# Mutations in a minibinder against ribosomal protein uL24

The target is large ribosomal subunit protein uL24.

Target sequence: MFVKKGDKVRVIAGKDKGTEAVVLKALPKVNKVVVEGVAIIKKHQKPSTENPQGAIVEKEAPIHASNVQVLDKNGVAGRVGYKVVDGKKVRYNKKSGEVLD

Starting binder sequence: GEIEELMDKLENLFLKIIRTRSKEDKKEFKRLSKELDKLLKEDPNFDKDKVEELFLLRMVAFQDYREKYGSSEDDKGVDDLLFDFYYEVVINN

The predicted pose of the binder on its target:
């Protein structure tokens, strides 16, 4: 999967299109990512020992990796390519040419 | 180990619940979730990121099911089961 935990990404589709944020978790088995502040689900939680008054629980829902592009160090969003540098396969931003790893 | 086996059992049961909406299986899921919470409290070195990943994969499985087959009248019951697990097991550990 071209995107990793810790990447800065731009959302390119859906209601959060244009949002730039950090990937909190990658789910390669299902080709999805959790992006900070994106696709938030809100749920009213019953009172419990830890939260006697109850709470609203917010959690980012996973989105498909195709809905994001990775930003390089200069903030340029682009598709991810791969090349060999010093005998190691690394990711690079195809639009800017910048190495991402 | 015992935690990983219980997590596998919970995942298989959740996938069945998405399709069947069985009240009996939902009750069993809640029971096994409490057992998992107990085991996690007894093993503070267990990788908590694996437990959160389980929750997220269940959310994806239910998202994918609804996208493919549409909404049904007991979707709320499945959502409640997911977020009860998240709040009671993932957040509390």
């Amino acid at each position: 999967m071209f995107v990793k935990k810790g990447d800065k990404v731009r959302v390119i589709a859906g209601k959060d299109k244009g949002t730039e944020a950090v990937v909190l978790k990658a789910l390669p088995k299902v080709n999805k990512v959790v992006v900070e502040g994106v696709a938030i689900i809100k749920k009213h939680q019953k009172p419990s020992t830890e939260n006697p008054q109850g709470a609203i629980v917010e959690k980012e829902a996973p989105i498909h990796a195709s809905n994001v592009q990775v930003l390089d160090k200069n903030g340029v969003a682009g598709r991810v390519g791969y090349k060999v540098v010093d005998g190691k396969k690394v990711r690079y931003n195809k639009k800017s040419g910048e190495v991402l790893d | 180990g015992e935690i990983e086996e219980l997590m596998d059992k919970l995942e298989n049961l959740f996938l069945k619940i998405i399709r069947t909406r069985s009240k009996e299986d939902k009750k069993e899921f809640k029971r096994l979730s409490k057992e998992l919470d107990k085991l996690l409290k007894e093993d503070p070195n267990f990788d908590k990121d694996k437990v959160e990943e389980l929750f997220l994969l269940r959310m994806v499985a239910f998202q994918d099911y609804r996208e493919k087959y549409g909404s049904s009248e007991d979707d709320k019951g499945v959502d409640d089961l997911l977020f009860d697990f998240y709040y009671e097991v993932v957040i509390n550990n």

All structures are computer models, and every effect on binding is predicted from them rather than measured.

## Round 1: D49E

With D49E, the binder is predicted to bind much like the starting design, which remains the template (the best design so far). On helix 3, binder D49 forms a backbone hydrogen bond with target K25, whereas the longer E49 forms a salt bridge with target K5. One polar contact appears to compensate for the other.

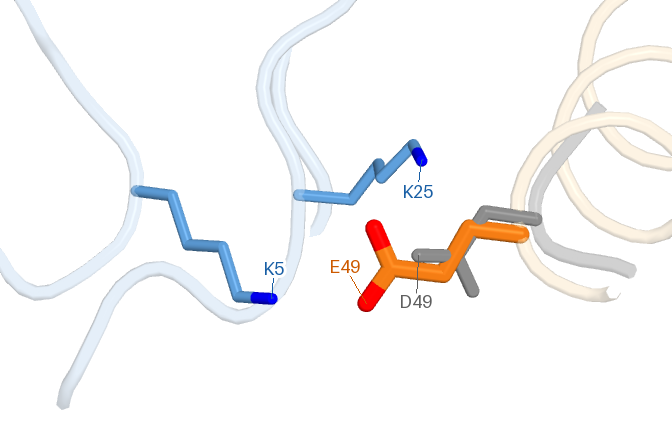
D49E, with the old side chain in gray, the new one in orange, and target K5 and K25 in blue. These views use one predicted model apiece and draw its polar contacts as dashes; only those that persist from model to model count as bonds in the text.

## Round 2: E53K

Relative to the template, E53K greatly weakens the predicted association. Binder E53, on helix 3, rests against target K25, and the variant has no reliably modelled binding mode. Placing a positive charge beside a target lysine probably causes repulsion.

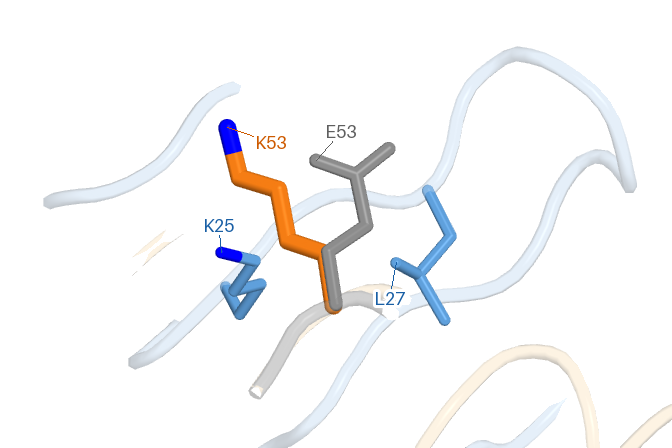
E53K overlaid on the template's pose, with target K25 and L27.

## Round 3: V60Q

With V60Q, the modelled interaction is severely undermined. Binder V60, on helix 3, sits among target V30, K32 and P62, while the variant cannot be placed with confidence. A longer, polar side chain may fit poorly in this largely nonpolar niche.

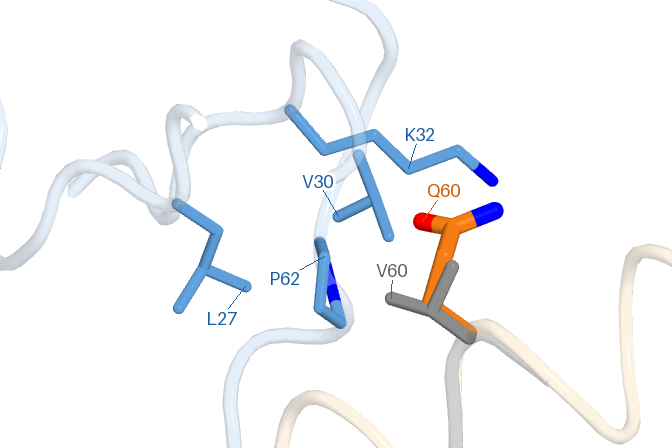
V60Q overlaid on the template's pose, with target L27, V30, K32 and P62.

## Round 4: E52A

After E52A, predicted binding deteriorates sharply. Binder E52, on helix 3, forms a salt bridge with target K59. Alanine removes both the charge and most of the side chain, and the variant's placement is too uncertain to show which loss matters.

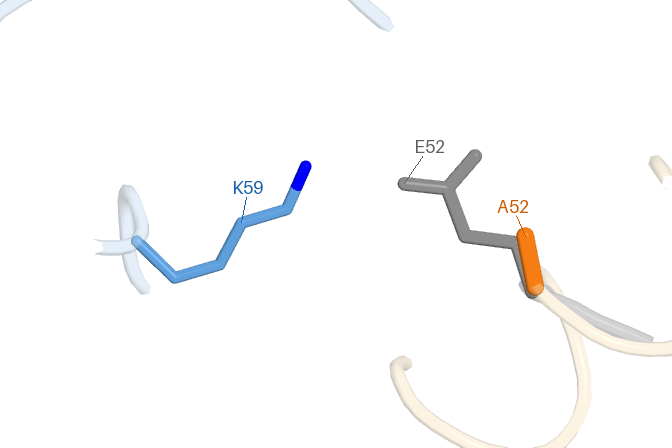
E52A, shown with target K59.

## Round 5: L57R

L57R is expected to make the binder inferior to the template. On helix 3, binder L57 lies against target L27 and V30. Arginine gives up these hydrophobic contacts and brings a positive charge near target K29, and either change could contribute.

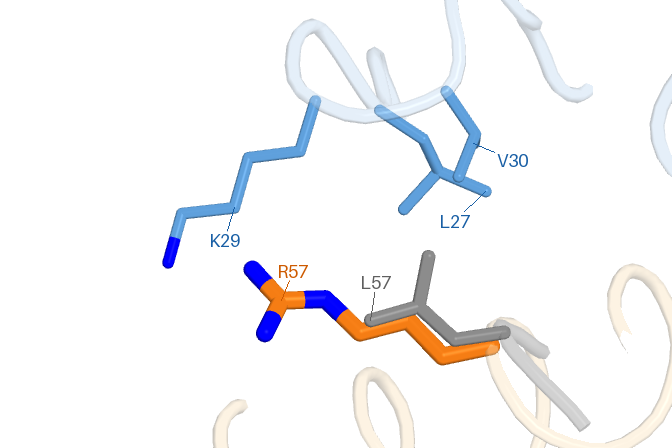
L57R, shown with target L27, K29 and V30.

## Round 6: L57V

For L57V against the template, the computed result is worse. The shorter valine loses leucine's contacts with target L27 and V30 and finds no lasting replacement. Since no charge is introduced, losing hydrophobic contact here seems sufficient to carry a cost.

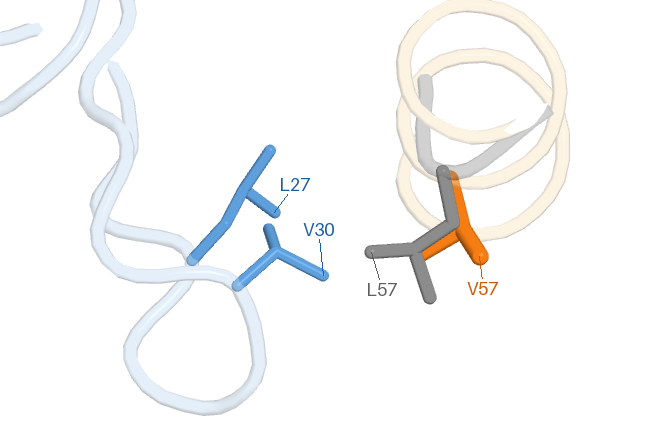
L57V, shown with target L27 and V30.

## Round 7: K30E

With K30E swapped in, the binder is predicted to bind about as well as the template. Binder position 30 lies on helix 2, and neither side chain engages the target consistently, which probably explains why the charge reversal is tolerated.

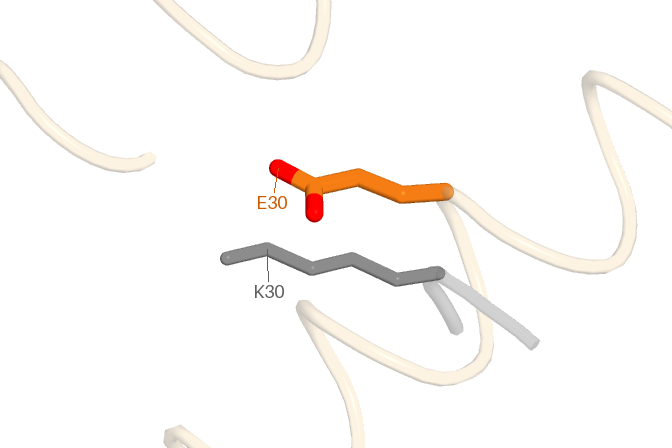
K30E, with no target residue near enough to draw.

## Round 8: L56V+D79Q

Compared with the template, L56V+D79Q greatly weakens the modelled association. Binder L56, on helix 3, spans target K25, L27, V34 and P62, but valine reaches only K25 and L27. On helix 4, D79Q trades a glancing contact with target K43 for one with target I41.

Binder D49 also loses its hydrogen bond to target K25, and binder L57 its contact with target V30, although binder Q63, D80 and F83 gain contacts. The smaller hydrophobic footprint at position 56 is a plausible cause, but neither mutation is tested alone.

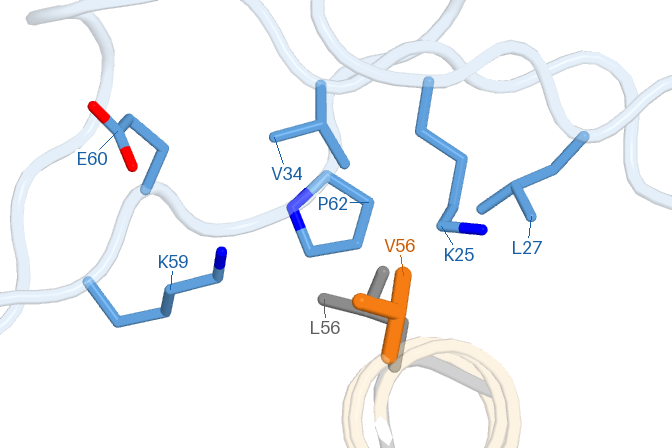
L56V, shown with target K25, L27, V34, K59, E60 and P62.

## Round 9: L57F

L57F leaves the predicted interaction essentially undisturbed. Phenylalanine keeps leucine's contacts with target L27 and V30 and extends to target K29. Together with the arginine and valine variants, this suggests that the position needs a hydrophobic side chain with enough reach. The template keeps L57.

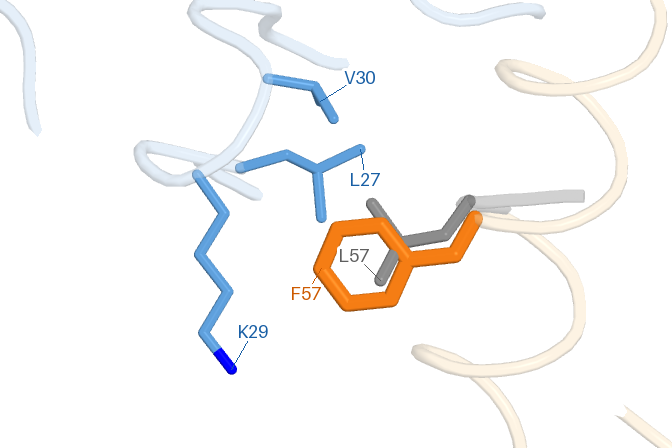
L57F, shown with target L27, K29 and V30.

## Round 10: E52L

After E52L, predicted binding remains comparable, and the template is unchanged. Leucine loses the salt bridge to target K59 and makes no persistent contact, while binder D49 switches from a backbone hydrogen bond to a salt bridge with target K25.

The charge at binder position 52 therefore seems dispensable. Side-chain size may matter, but the contacts do not explain why leucine fares so much better than alanine.

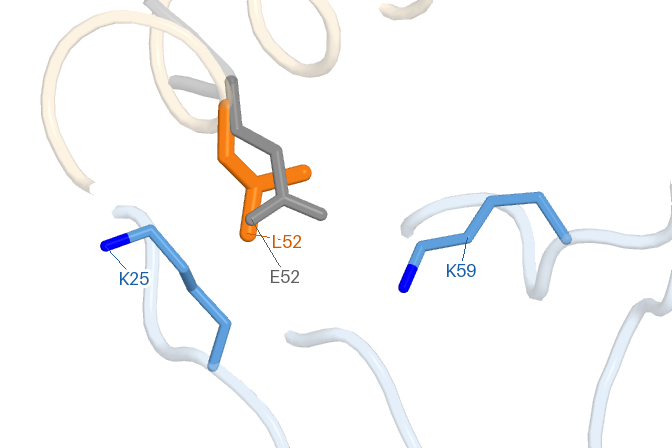
E52L, shown with target K25 and K59.

## Round 11: F83W

F83W is expected to make the binder superior to the template. On helix 4, binder F83 lies against target I41 and K43, and tryptophan keeps both while also reaching target K59. Its broader ring may cover more of the hydrocarbon portions of these lysines.

Binder E53 gains contact with target L27. Binder M59 loses contact with target P62, and binder Q63 and Y87 lose hydrogen bonds to target K32 and N51, respectively. F83W is carried into the template.

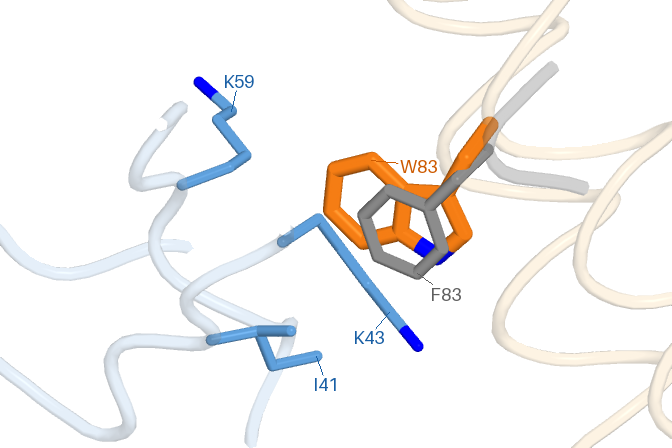
F83W, shown with target I41, K43 and K59.

## Round 12: E52L+L57Y

For E52L+L57Y against the template, the computed result is about equivalent. Binder L52 only grazes target K59, where glutamate forms a salt bridge. Binder Y57 retains target L27 and V30 and adds K29, as phenylalanine does.

Among other shifts, binder D49 and E53 both form salt bridges with target K25, possibly offsetting the one lost. Neither mutation is kept.

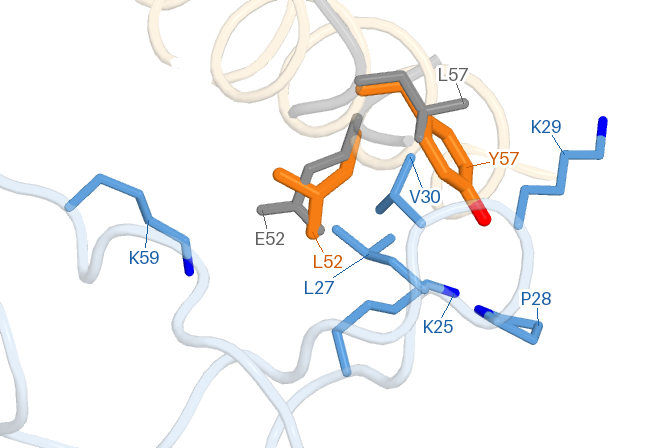
E52L+L57Y, shown with target K25, L27, P28, K29, V30 and K59.

## Round 13: D79W

Swapping in D79W gives a binder predicted to be weaker. In the current template, binder D79 forms a salt bridge with target K43, whereas tryptophan finds no stable partner. Binder D80 takes up a bridge to that lysine and binder W83 gains target V57, so the contacts alone do not explain the decline. A bulky ring may simply be poorly accommodated here.

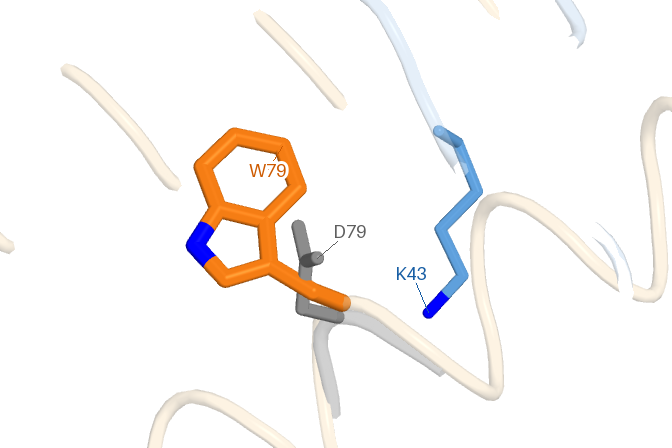
D79W, shown with target K43.

## Round 14: V60A+Y87F

Relative to the template, V60A+Y87F strengthens the predicted association. Binder A60 keeps valine's contacts with target V30, K32 and P62, consistent with a site suited to small nonpolar residues. On helix 4, binder Y87 touches target Q45 and V57, and phenylalanine adds target K43 and H44. The tyrosine's hydrogen bond to target N51 is already absent from the template, so removing its hydroxyl may cost little.

Binder L57 gains target K29, and binder M59 and Q63 recover the contacts lost in round 11. Binder E53 and Y86 disengage from target L27 and V57, respectively. Both mutations enter the template, with their separate contributions unresolved.

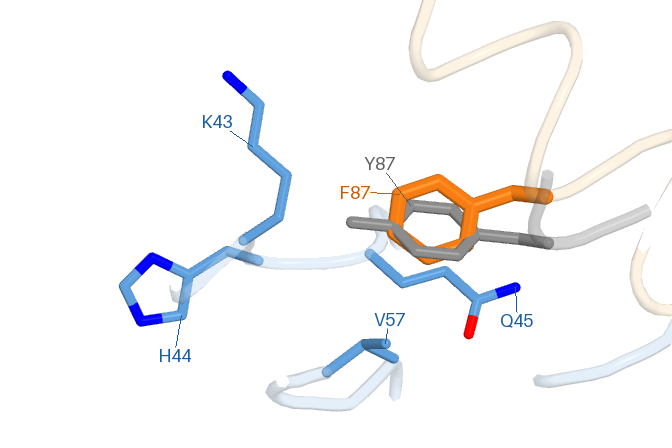
Y87F, shown with target K43, H44, Q45 and V57.

## Round 15: R58M

With R58M, the modelled interaction is reinforced. Neither arginine nor methionine at this helix 3 position makes sustained contact with the target, but a salt bridge appears between binder E11, on helix 1, and target K29. The effect is probably indirect: removing a positive charge may free E11 or better suit the lysine-rich target surface. R58M joins the template.

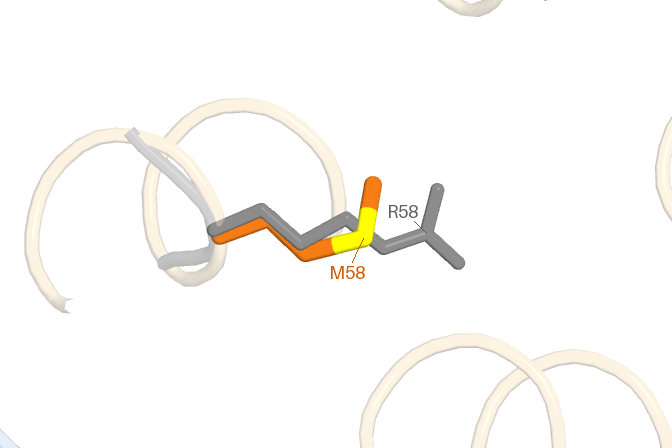
R58M, with no target residue near enough to draw.

## Round 16: L56W

After L56W, predicted binding deteriorates. Tryptophan preserves leucine's contacts with target K25, L27, V34 and P62 and adds K59, but binder D49 loses its backbone hydrogen bond with target K25. The large ring may crowd a site that leucine already fills, despite touching more of the target.

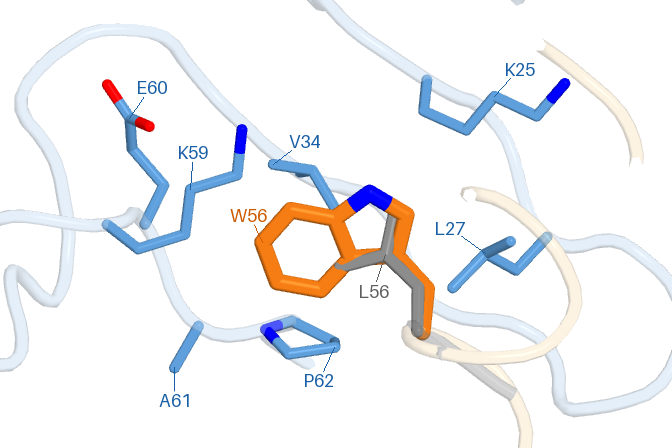
L56W, shown with target K25, L27, V34, K59, E60, A61 and P62.

## Round 17: D64W+F87V

D64W+F87V is expected to leave the binder inferior to the template. On helix 3, binder D64 forms a salt bridge with target K32, while W64 has no steady partner. Binder V87 keeps target Q45 and V57 but no longer reaches K43 and H44.

Binder M59 and A60 also lose contact with target I41 and K32, respectively. The missing charge pair, the missing ring at position 87 or both could be responsible.

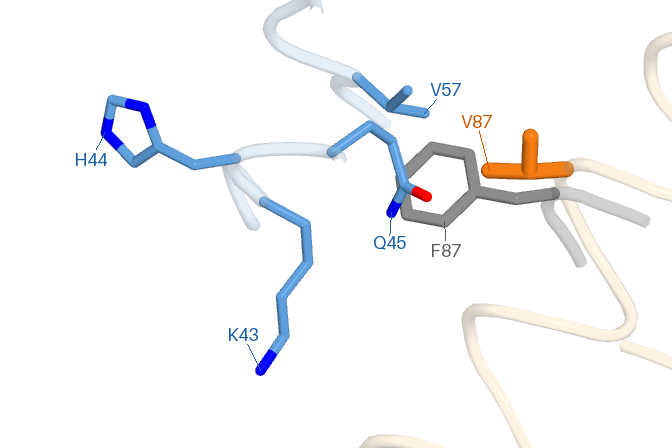
F87V, shown with target K43, H44, Q45 and V57.

## Round 18: D79S

For D79S against the template, the computed result is roughly equivalent, and the mutation is not kept. The salt bridge from binder D79 to target K43 gives way to a marginal contact. This bridge thus appears optional, suggesting that the cost of D79W comes from tryptophan itself more than from the lost charge.

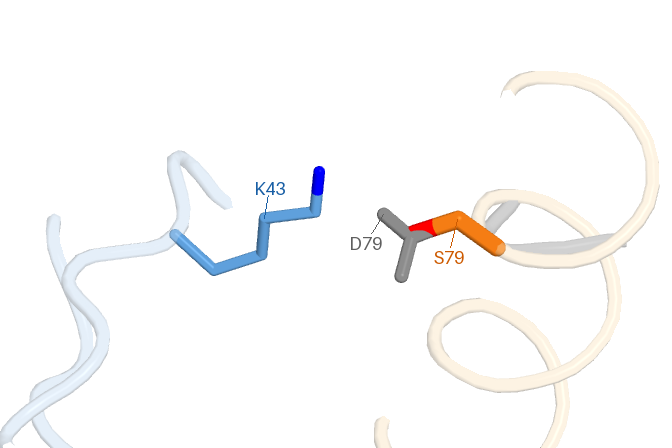
D79S, shown with target K43.

## Final design

The best design is the round 15 variant, which carries R58M+V60A+F83W+Y87F. It is predicted to bind far better than the starting design, and its interface is modelled with confidence.

Final binder sequence: GEIEELMDKLENLFLKIIRTRSKEDKKEFKRLSKELDKLLKEDPNFDKDKVEELFLLMMAAFQDYREKYGSSEDDKGVDDLLWDFYFEVVINN

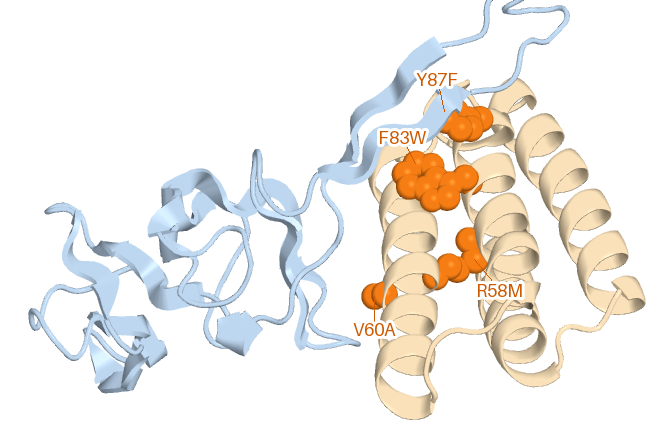
The final complex, with the target in pale blue, the binder in pale orange and the side chains that differ from the start as orange spheres.

## What the predictions favor

The predictions favor hydrophobic side chains of the appropriate size on binder helices 3 and 4. On helix 3, leucine is the best residue tried at position 56, against target K25, L27, V34 and P62. Binder position 57 accepts leucine or an aromatic ring over target L27 and V30, while position 60 suits a small nonpolar residue. On helix 4, tryptophan is preferred at position 83, across target I41, K43 and K59. Phenylalanine appears to suit position 87, although its gain is seen only together with V60A.

Around this core, binder E11, E52, E53, D64 and D79 pair with target K29, K59, K25, K32 and K43, respectively. Not every pair is needed, since E52L and D79S are tolerated. Methionine is favored over arginine at binder position 58, even without steady target contact.

The predictions argue against positive charge at binder positions 53 and 57, alanine at 52, valine at 57, glutamine at 60, and tryptophan at 56 or 79. Shortening position 56 or 87 to valine and replacing D64 with tryptophan also look unfavorable, though that evidence comes only from paired mutations.